Designing a nanobody against the FAD assembly factor SdhE

The surface that this nanobody covers on SdhE, from Flavihumibacter solisilvae, is built mostly from helices. It combines a hydrophobic patch of phenylalanine, leucine, isoleucine and methionine side chains with several aspartates and a few basic residues. All structures and effects on binding described here come from a structure prediction model, so they are presumably reasonable guesses, but none is measured.

Target sequence: MDSNKQKIKDIMGYCTISPRMVTILERFFLKIARDEEIKELDDWMHECLEHDQLFDLMIDENRDGSLSAIIPMLRKIANRQAGTESRAKKIMRLLFGENS

Starting nanobody: QVQLVESGGGPVEAGGSLRLSCAASGRISSGYQLAWFRQAPGKEREFLSVLRRYDGRTSIADSVKGRFTMSRDPAKITVYLQMNGLKPEDTAVYYCAAARRLRYPPALEPEEYDDWGQGTQVTVSS

Modelled complex:
Amino acid sequence: MDSNKQKIKDIMGYCTISPRMVTILERFFLKIARDEEIKELDDWMHECLEHDQLFDLMIDENRDGSLSAIIPMLRKIANRQAGTESRAKKIMRLLFGENS
Amino acid sequence: QVQLVESGGGPVEAGGSLRLSCAASGRISSGYQLAWFRQAPGKEREFLSVLRRYDGRTSIADSVKGRFTMSRDPAKITVYLQMNGLKPEDTAVYYCAAARRLRYPPALEPEEYDDWGQGTQVTVSS
């Protein structure tokens, strides 16, 4: 049982993350993030405490060599969250009908 | 929500050395920068050095470069200020401060720091 993996899952029950931000996090830990991407990450961390906590846990996982399991998990969560938003927008369009 | 406690101040002769410590606790994450400031009587708080927690990168003010060095305990969230070649003009209250920031260059203004320690007095006799 990886307790940090479970902590990350718990945090993600209270916040969202975009697929783009997962990519930025991956690039950041690979040390290839651009200055603009680091600015986006910094802004994201200031949005709420849960984002700060997630970043701190990822630092721990990276130090322990375990980040390779965390990034795919975050991407799956992000894709699911984005899909849910997209489905809601599609349903609204169907229910309220655009004359097209 | 971050608690900071400075220690290690006191009297010291000119030319001497001191090492200040700042123990951080509370909700301090790797996204924080920890900084040392000082305030001499009748003067504004002066930036001395800053350490980015996430990777340990430091920056130090030109006025103390070569004499002061900032470092951290890798196993703890404690940061240090090693002060060598102390002069009477280094007499001040030394403060530890924390700001939540990843970007470089670091925050240099006191107003950008949300959490402050109580300060520790350094007195350099001539």
């Amino acid at each position: 049982m990886d307790s940090n993996k479970q902590k990350i899952k718990d945090i993600m029950g209270y916040c969202t993350i975009s697929p783009r931000m997962v990519t930025i996090l991956e690039r950041f830990f690979l040390k290839i993030a651009r200055d603009e991407e680091i600015k986006e990450l910094d802004d994201w961390m200031h949005e709420c405490l849960e984002h700060d906590q997630l970043f701190d846990l990822m630092i721990d996982e990276n130090r322990d060599g375990s980040l390779s399991a965390i990034i795919p998990m975050l991407r799956k969560i992000a894709n699911r969250q984005a899909g849910t938003e997209s489905r809601a927008k599609k349903i609204m369009r169907l229910l309220f009908g655009e004359n097209s | 929500q971050v608690q900071l406690v400075e220690s290690g101040g006191g009297p010291v002769e000119a030319g001497g050395s001191l090492r200040l410590s700042c123990a951080a606790s509370g909700r301090i994450s790797s996204g924080y920068q920890l900084a040392w400031f000082r305030q001499a009587p009748g003067k504004e708080r002066e930036f001395l050095s800053v350490l980015r927690r996430y990777d340990g990168r430091t920056s130090i003010a030109d006025s103390v470069k070569g004499r002061f060095t900032m470092s951290r305990d890798p196993a703890k969230i404690t940061v240090y200020l090693q002060m060598n070649g102390l002069k009477p003009e280094d007499t001040a209250v030394y403060y530890c401060a924390a700001a939540r920031r990843l970007r470089y260059p670091p925050a240099l203004e006191p107003e950008e720091y949300d959490d402050w320690g109580q300060g520790t007095q350094v007195t350099v006799s001539s």

Numbering runs sequentially along each chain and follows no antibody scheme. At the start, binder Ser30 in CDR1 hydrogen bonds to target Asp56 and lies against Phe55 and Ile59. Binder Tyr54 in CDR2 covers target Phe28, Phe55 and Ile59. In CDR3, binder Arg100 engages target Met45, His46 and Asp52, while binder Leu102 nestles among target Leu41, Asp42, Met45 and Phe55. Each design is made from the baseline, meaning the best design so far, and is compared with it.

1. After Arg103His, the binder is predicted to match the baseline in affinity. This CDR3 arginine only grazes target Asp42, and histidine does the same, so there seems to be little for the shorter side chain to give up. The pose shifts, bringing binder Leu102 against target Phe28 and costing binder Arg100 its hydrogen bond to the target Met45 backbone. The mutation is not kept.

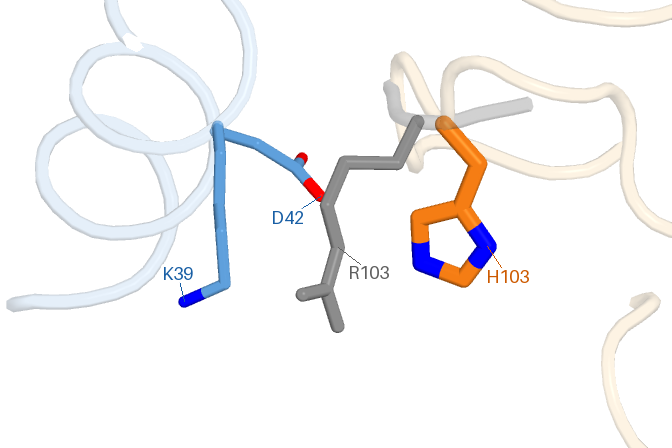
Arg103His near target Lys39 and Asp42, with the old side chain in gray, the new one in orange and target residues in blue. Here and below, any dashes link polar atoms that lie close in one sampled model; the text follows the consensus of the predictions, so the two can differ.

2. The Ser30Gly and Leu102Tyr variant is expected to lose affinity for the target. Glycine removes the hydroxyl that bonds to target Asp56, and tyrosine brings a bulky, polar-tipped ring to the spot where leucine meets target Leu41, Met45 and Phe55. The variant cannot be placed reliably on the target, and either mutation could be responsible. Both are dropped.

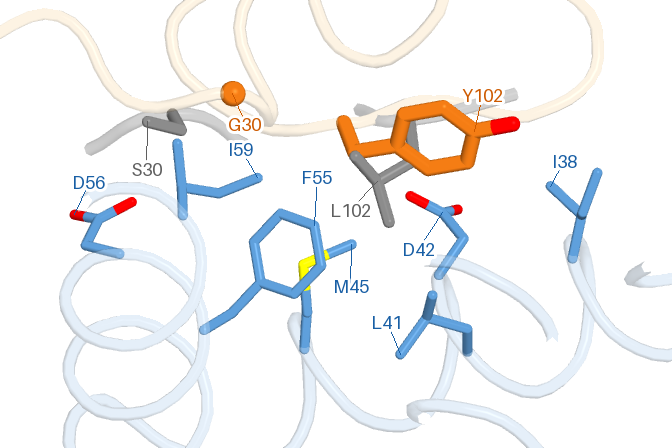
Leu102Tyr and Ser30Gly, with target residues including Leu41, Met45, Phe55 and Asp56.

3. When introduced into this binder, Leu102Met has essentially no effect on predicted binding. Methionine keeps leucine's contacts, including the backbone hydrogen bond to target Asp42, and also reaches target Phe28 and Ile38. A flexible hydrophobic chain apparently suits this patch. Elsewhere, binder Arg53 gains a salt bridge to target Asp56, while binder Arg100 gives up some contact with target Met45 and His46. The baseline stands.

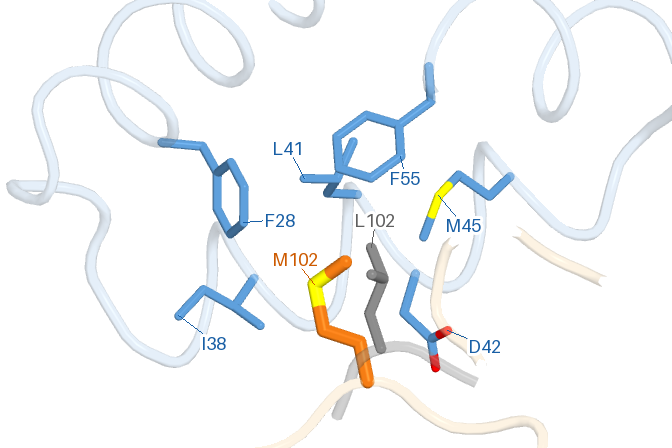
Leu102Met among target Phe28, Ile38, Leu41, Asp42, Met45 and Phe55.

4. In mutant Tyr54Arg, computed binding to the target is diminished. The CDR2 tyrosine rests on target Phe28, Phe55 and Ile59, a nonpolar surface well matched to an aromatic ring. No dependable pose emerges with arginine, probably because it sacrifices that fit and brings a charge to side chains that cannot compensate for it. Tyrosine stays.

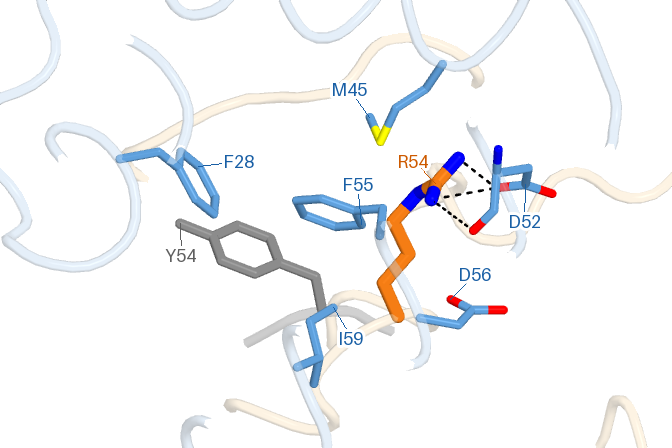
Tyr54Arg, with target residues including Phe28, Phe55 and Ile59.

5. The verdict on Ser30Asp is roughly unchanged binding in the model. Serine's hydrogen bonds to target Asp56 disappear, as one would expect when two carboxylates meet. The binder settles in a different pose, where the new aspartate forms a salt bridge with target Lys31 and binder Arg100 pairs with target Asp56. One set of polar contacts seems to replace another, and the baseline keeps its serine.

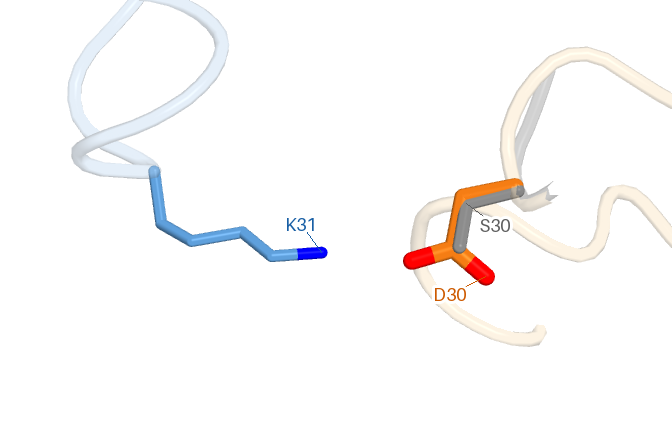
Ser30Asp and target Lys31, with the old binder laid onto the new pose.

6. The binder is altered by Arg101Phe and Pro106Leu, and its predicted grip stays about as it was. Both CDR3 positions are peripheral here: the arginine brushes target Asp42 and His46, the phenylalanine brushes only Asp42, and residue 106 has no lasting contact in either form. As the pose shifts, binder Arg100 gains a salt bridge to target Asp42 but loses hydrogen bonds to Met45 and His46. Neither mutation is retained.

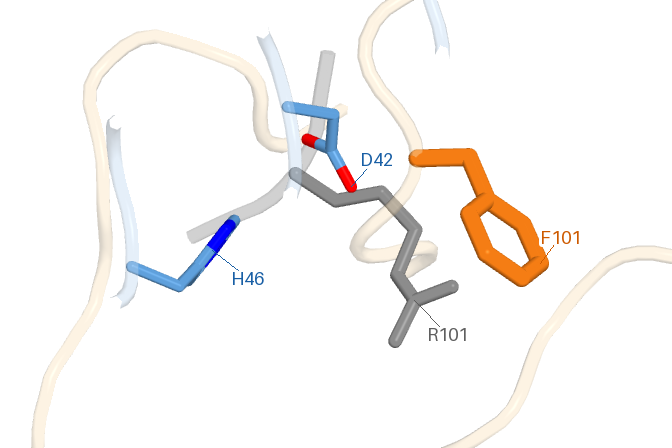
Arg101Phe beside target Asp42 and His46.

7. After Leu102Pro, the binder is expected to show a loss in affinity relative to the baseline. Leucine offers both a hydrophobic side chain and a backbone hydrogen bond to target Asp42. Proline has a shorter reach, lacks the amide hydrogen and constrains the loop, any of which may explain why the model finds no convincing complex. The baseline is unchanged.

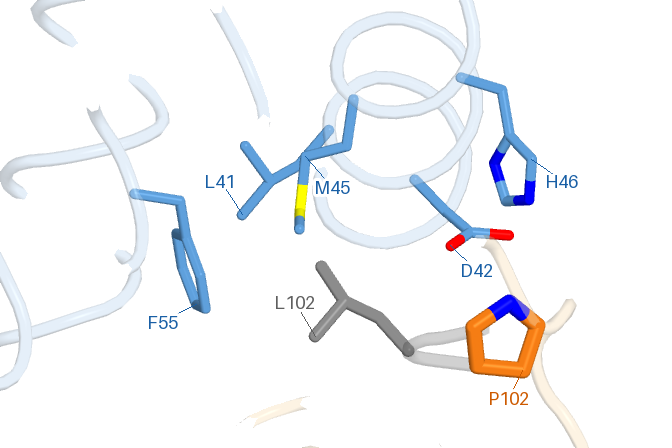
Leu102Pro laid onto the earlier design's pose, with target Leu41, Asp42, Met45, His46 and Phe55.

8. The Tyr54Arg and Leu102Val variant is predicted to lose affinity. Both original residues touch target Phe55 and its hydrophobic neighbours, and without them the binder's placement is uncertain. Valine may be too short to fill leucine's place, but Tyr54Arg is already unfavorable alone, so this design says little about valine itself. The pair is discarded.

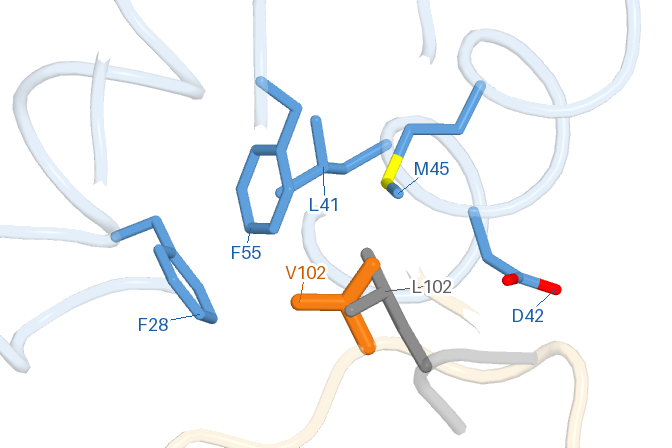
Leu102Val with target Phe28, Leu41, Asp42, Met45 and Phe55.

9. When introduced alone, Leu102Phe impairs modelled binding. Phenylalanine is hydrophobic too, yet it yields no trustworthy pose. Since methionine is tolerated, the likely lesson concerns shape: the space by target Leu41, Met45 and Phe55 accepts an adaptable chain more readily than a rigid ring. Leucine remains.

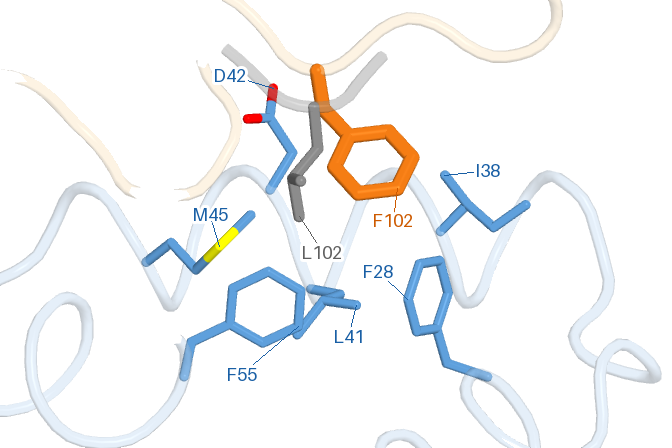
Leu102Phe among target Phe28, Ile38, Leu41, Asp42, Met45 and Phe55.

10. The verdict on Gly56Asp is improved predicted binding. The CDR2 glycine has no regular partner, whereas the aspartate forms a salt bridge with target Arg63, a plausible source of the gain. The pose also moves: binder Ser30 picks up hydrogen bonds to target Asp52, and binder Arg100 loses those to target Met45 and His46. This design becomes the baseline.

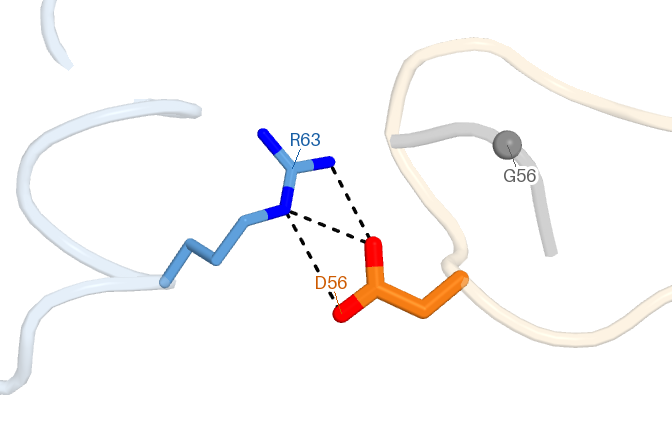
Gly56Asp and target Arg63, with the old binder laid onto the new pose.

11. The binder is altered by Tyr104His, and its computed grip loosens. In the current pose, this CDR3 tyrosine lies across target Phe28, Lys31 and Ile38, while the smaller, more polar histidine reaches only Ile38. Binder Arg53 also loses its contact with target Ile59 and its salt bridge to Asp60. The larger ring probably helps seat the whole binder, and it is kept.

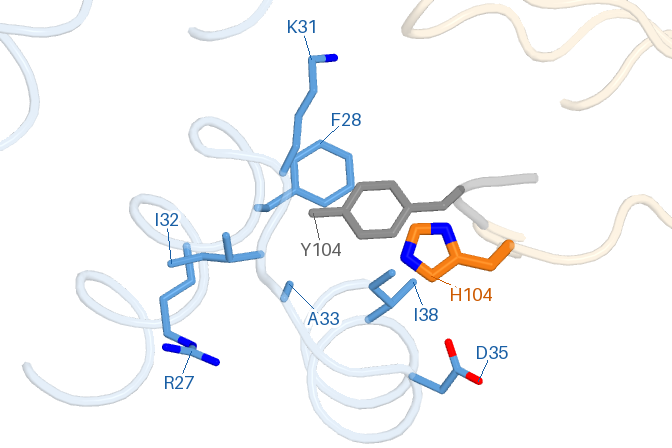
Tyr104His, with target residues including Phe28, Lys31, Ala33 and Ile38.

12. In the mutant carrying Arg52Gln and Leu102Pro, predicted binding is diminished. Binder Arg52 in CDR2 has no persistent target contact, whereas Leu102 now touches target Phe28, Ile38, Leu41, Asp42 and Phe55. There is no reliable pose to inspect. Design 7 makes proline the likelier cause, although this pair cannot separate the two effects. The baseline holds.

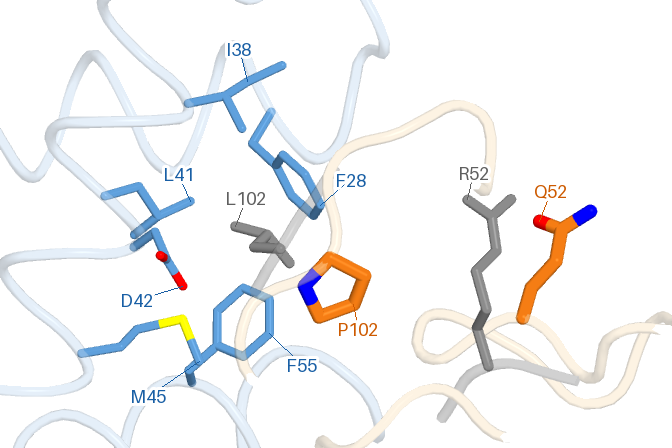
Leu102Pro and Arg52Gln laid onto the earlier design's pose, with target residues including Phe28, Asp42 and Phe55.

13. After Leu102Pro and Tyr104Ser, the binder shows a large predicted loss in affinity. The original CDR3 side chains together cover target Phe28 and Ile38, with leucine extending to Phe55 and tyrosine to Lys31. Both replacements are smaller and presumably leave much of that surface bare, though the model settles on no clear arrangement. Neither is carried forward.

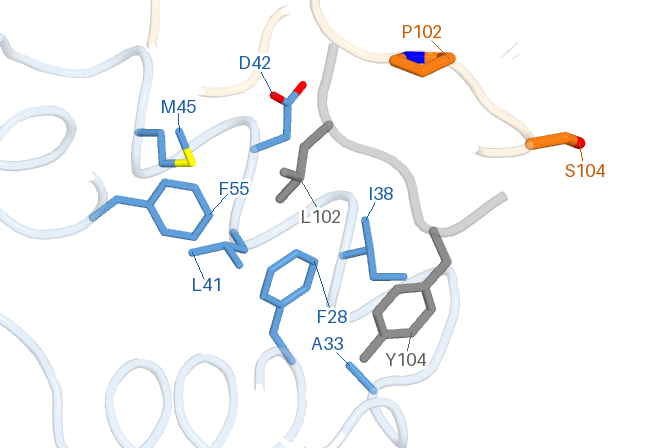
Leu102Pro and Tyr104Ser laid onto the earlier design's pose, with target residues including Phe28, Ala33, Ile38 and Phe55.

14. The Leu102Pro and Tyr104Pro variant is expected to lose a great deal of affinity. The same side chains are taken away from target Phe28 and Ile38, and closely spaced prolines may also distort CDR3. That remains an inference, because the complex is too uncertain to read. The variant is set aside.

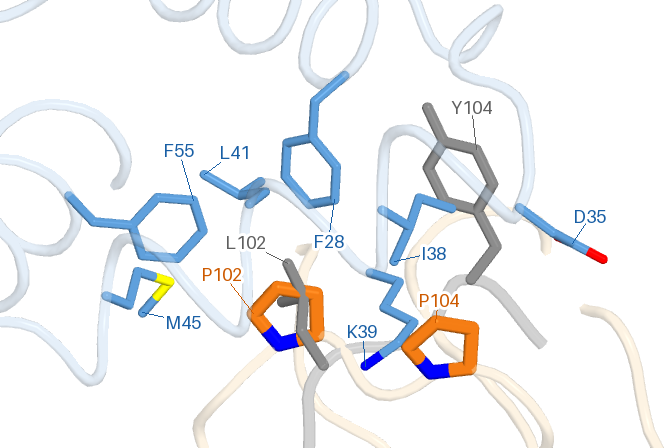
Leu102Pro and Tyr104Pro, with target residues including Phe28, Ile38, Leu41 and Phe55.

15. When introduced by itself into the current baseline, Leu102Pro severely impairs predicted binding, and again no credible pose appears. This mutation is thus enough for a large loss even with binder Tyr104 intact, so designs 13 and 14 reveal little about position 104. The salt bridge to target Arg63 apparently cannot make up for leucine's packing and its backbone bond to target Asp42. Leucine stays.

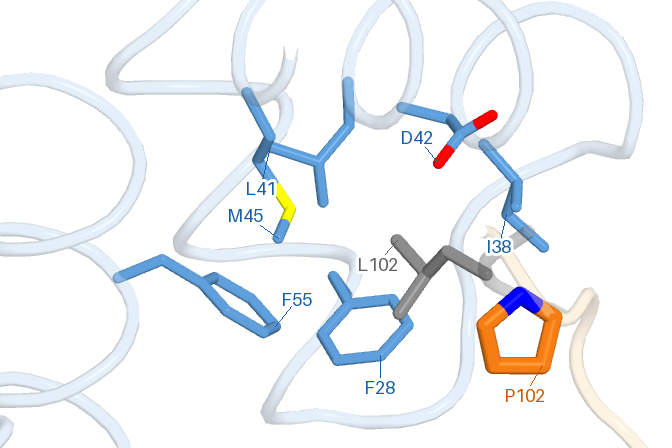
Leu102Pro laid onto the earlier design's pose, with target Phe28, Ile38, Leu41, Asp42, Met45 and Phe55.

16. In the mutant carrying Arg100Ser and Ala107Pro, computed binding is enhanced. By now binder Arg100 only skims target Asp42 and His46, as does the serine, and residue 107 has no stable contact before or after. Nearby, binder Leu102 exchanges target Ile38 for Met45. These small changes do not explain the gain. CDR3 may adopt its bound shape more easily, but neither mutation can be credited alone. Both enter the baseline.

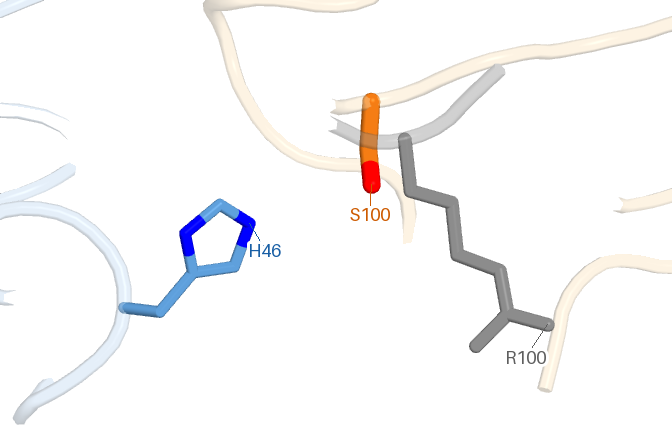
Arg100Ser beside target His46.

17. The verdict on Pro105Glu is improved binding in the prediction. Neither residue at this CDR3 position holds a consistent contact with the target, so the effect is probably indirect, perhaps through loop shape or charge. Binder Asp55 gains a salt bridge to target Lys31, although binder Arg57 also approaches that like charge. Binder Leu102 regains target Ile38, and binder Tyr54 leaves target Ile59. The glutamate is carried forward.

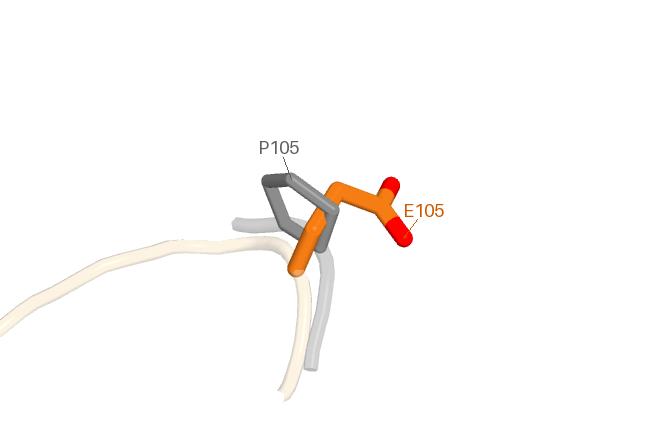
Pro105Glu, with no target residue close enough to be drawn.

18. The binder is altered by Arg52Gln, and its predicted grip tightens. In the current baseline, this CDR2 arginine sits near target Lys31, placing positive charges together. Glutamine is polar but neutral and makes no regular contact, and the other contacts are unchanged. The gain therefore most likely comes from relieving repulsion. The mutation is kept.

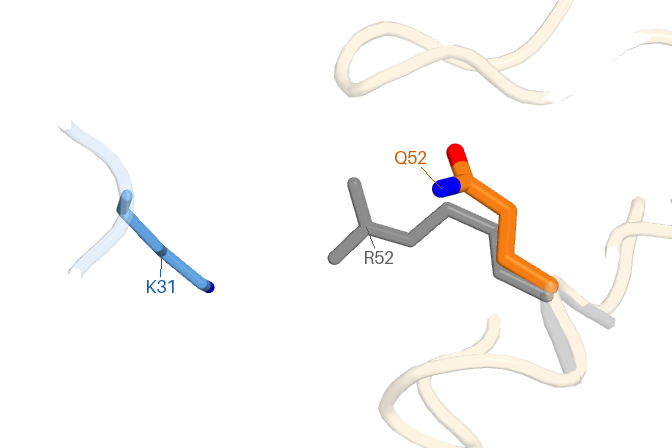
Arg52Gln near target Lys31.

Design 18 is the best overall. It carries Arg52Gln, Gly56Asp, Arg100Ser, Pro105Glu and Ala107Pro, has a confidently modelled interface, and is predicted to bind far better than the starting nanobody.

Final sequence: QVQLVESGGGPVEAGGSLRLSCAASGRISSGYQLAWFRQAPGKEREFLSVLQRYDDRTSIADSVKGRFTMSRDPAKITVYLQMNGLKPEDTAVYYCAAASRLRYEPPLEPEEYDDWGQGTQVTVSS

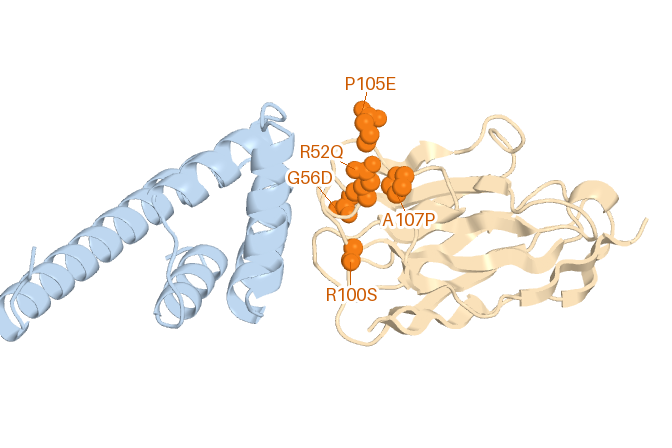
The whole final complex, with the target in pale blue, the binder in pale orange and the side chains that differ from the start as orange spheres.

The predictions favor a binder that covers the hydrophobic patch around target Phe28, Ile38 and Phe55 using its positions 54, 102 and 104. Position 102 suits leucine or methionine, with a backbone able to hydrogen bond to target Asp42. Positions 54 and 104 suit tyrosine, and in the final model Tyr104 also bonds to the backbone of target Phe28 and Ala33. The substitutions to avoid are proline or phenylalanine at 102, arginine at 54 and histidine at 104.

Around that core, the predictions favor complementary polar groups. Binder Asp55 and Asp56 face target Lys31 and Arg63, respectively. Binder Arg53 pairs with target Asp56 and Asp60, binder Arg101 pairs with target Asp42 and Asp43, and binder Ser30 hydrogen bonds to target Asp52 and Asp56, although positions 30 and 101 tolerate change in the starting design. Near target Lys31, neutral glutamine is preferred to arginine at binder position 52. In the supporting parts of CDR3, the predictions favor Glu105 and the combination of Ser100 with Pro107, even though these residues make little direct contact with the target.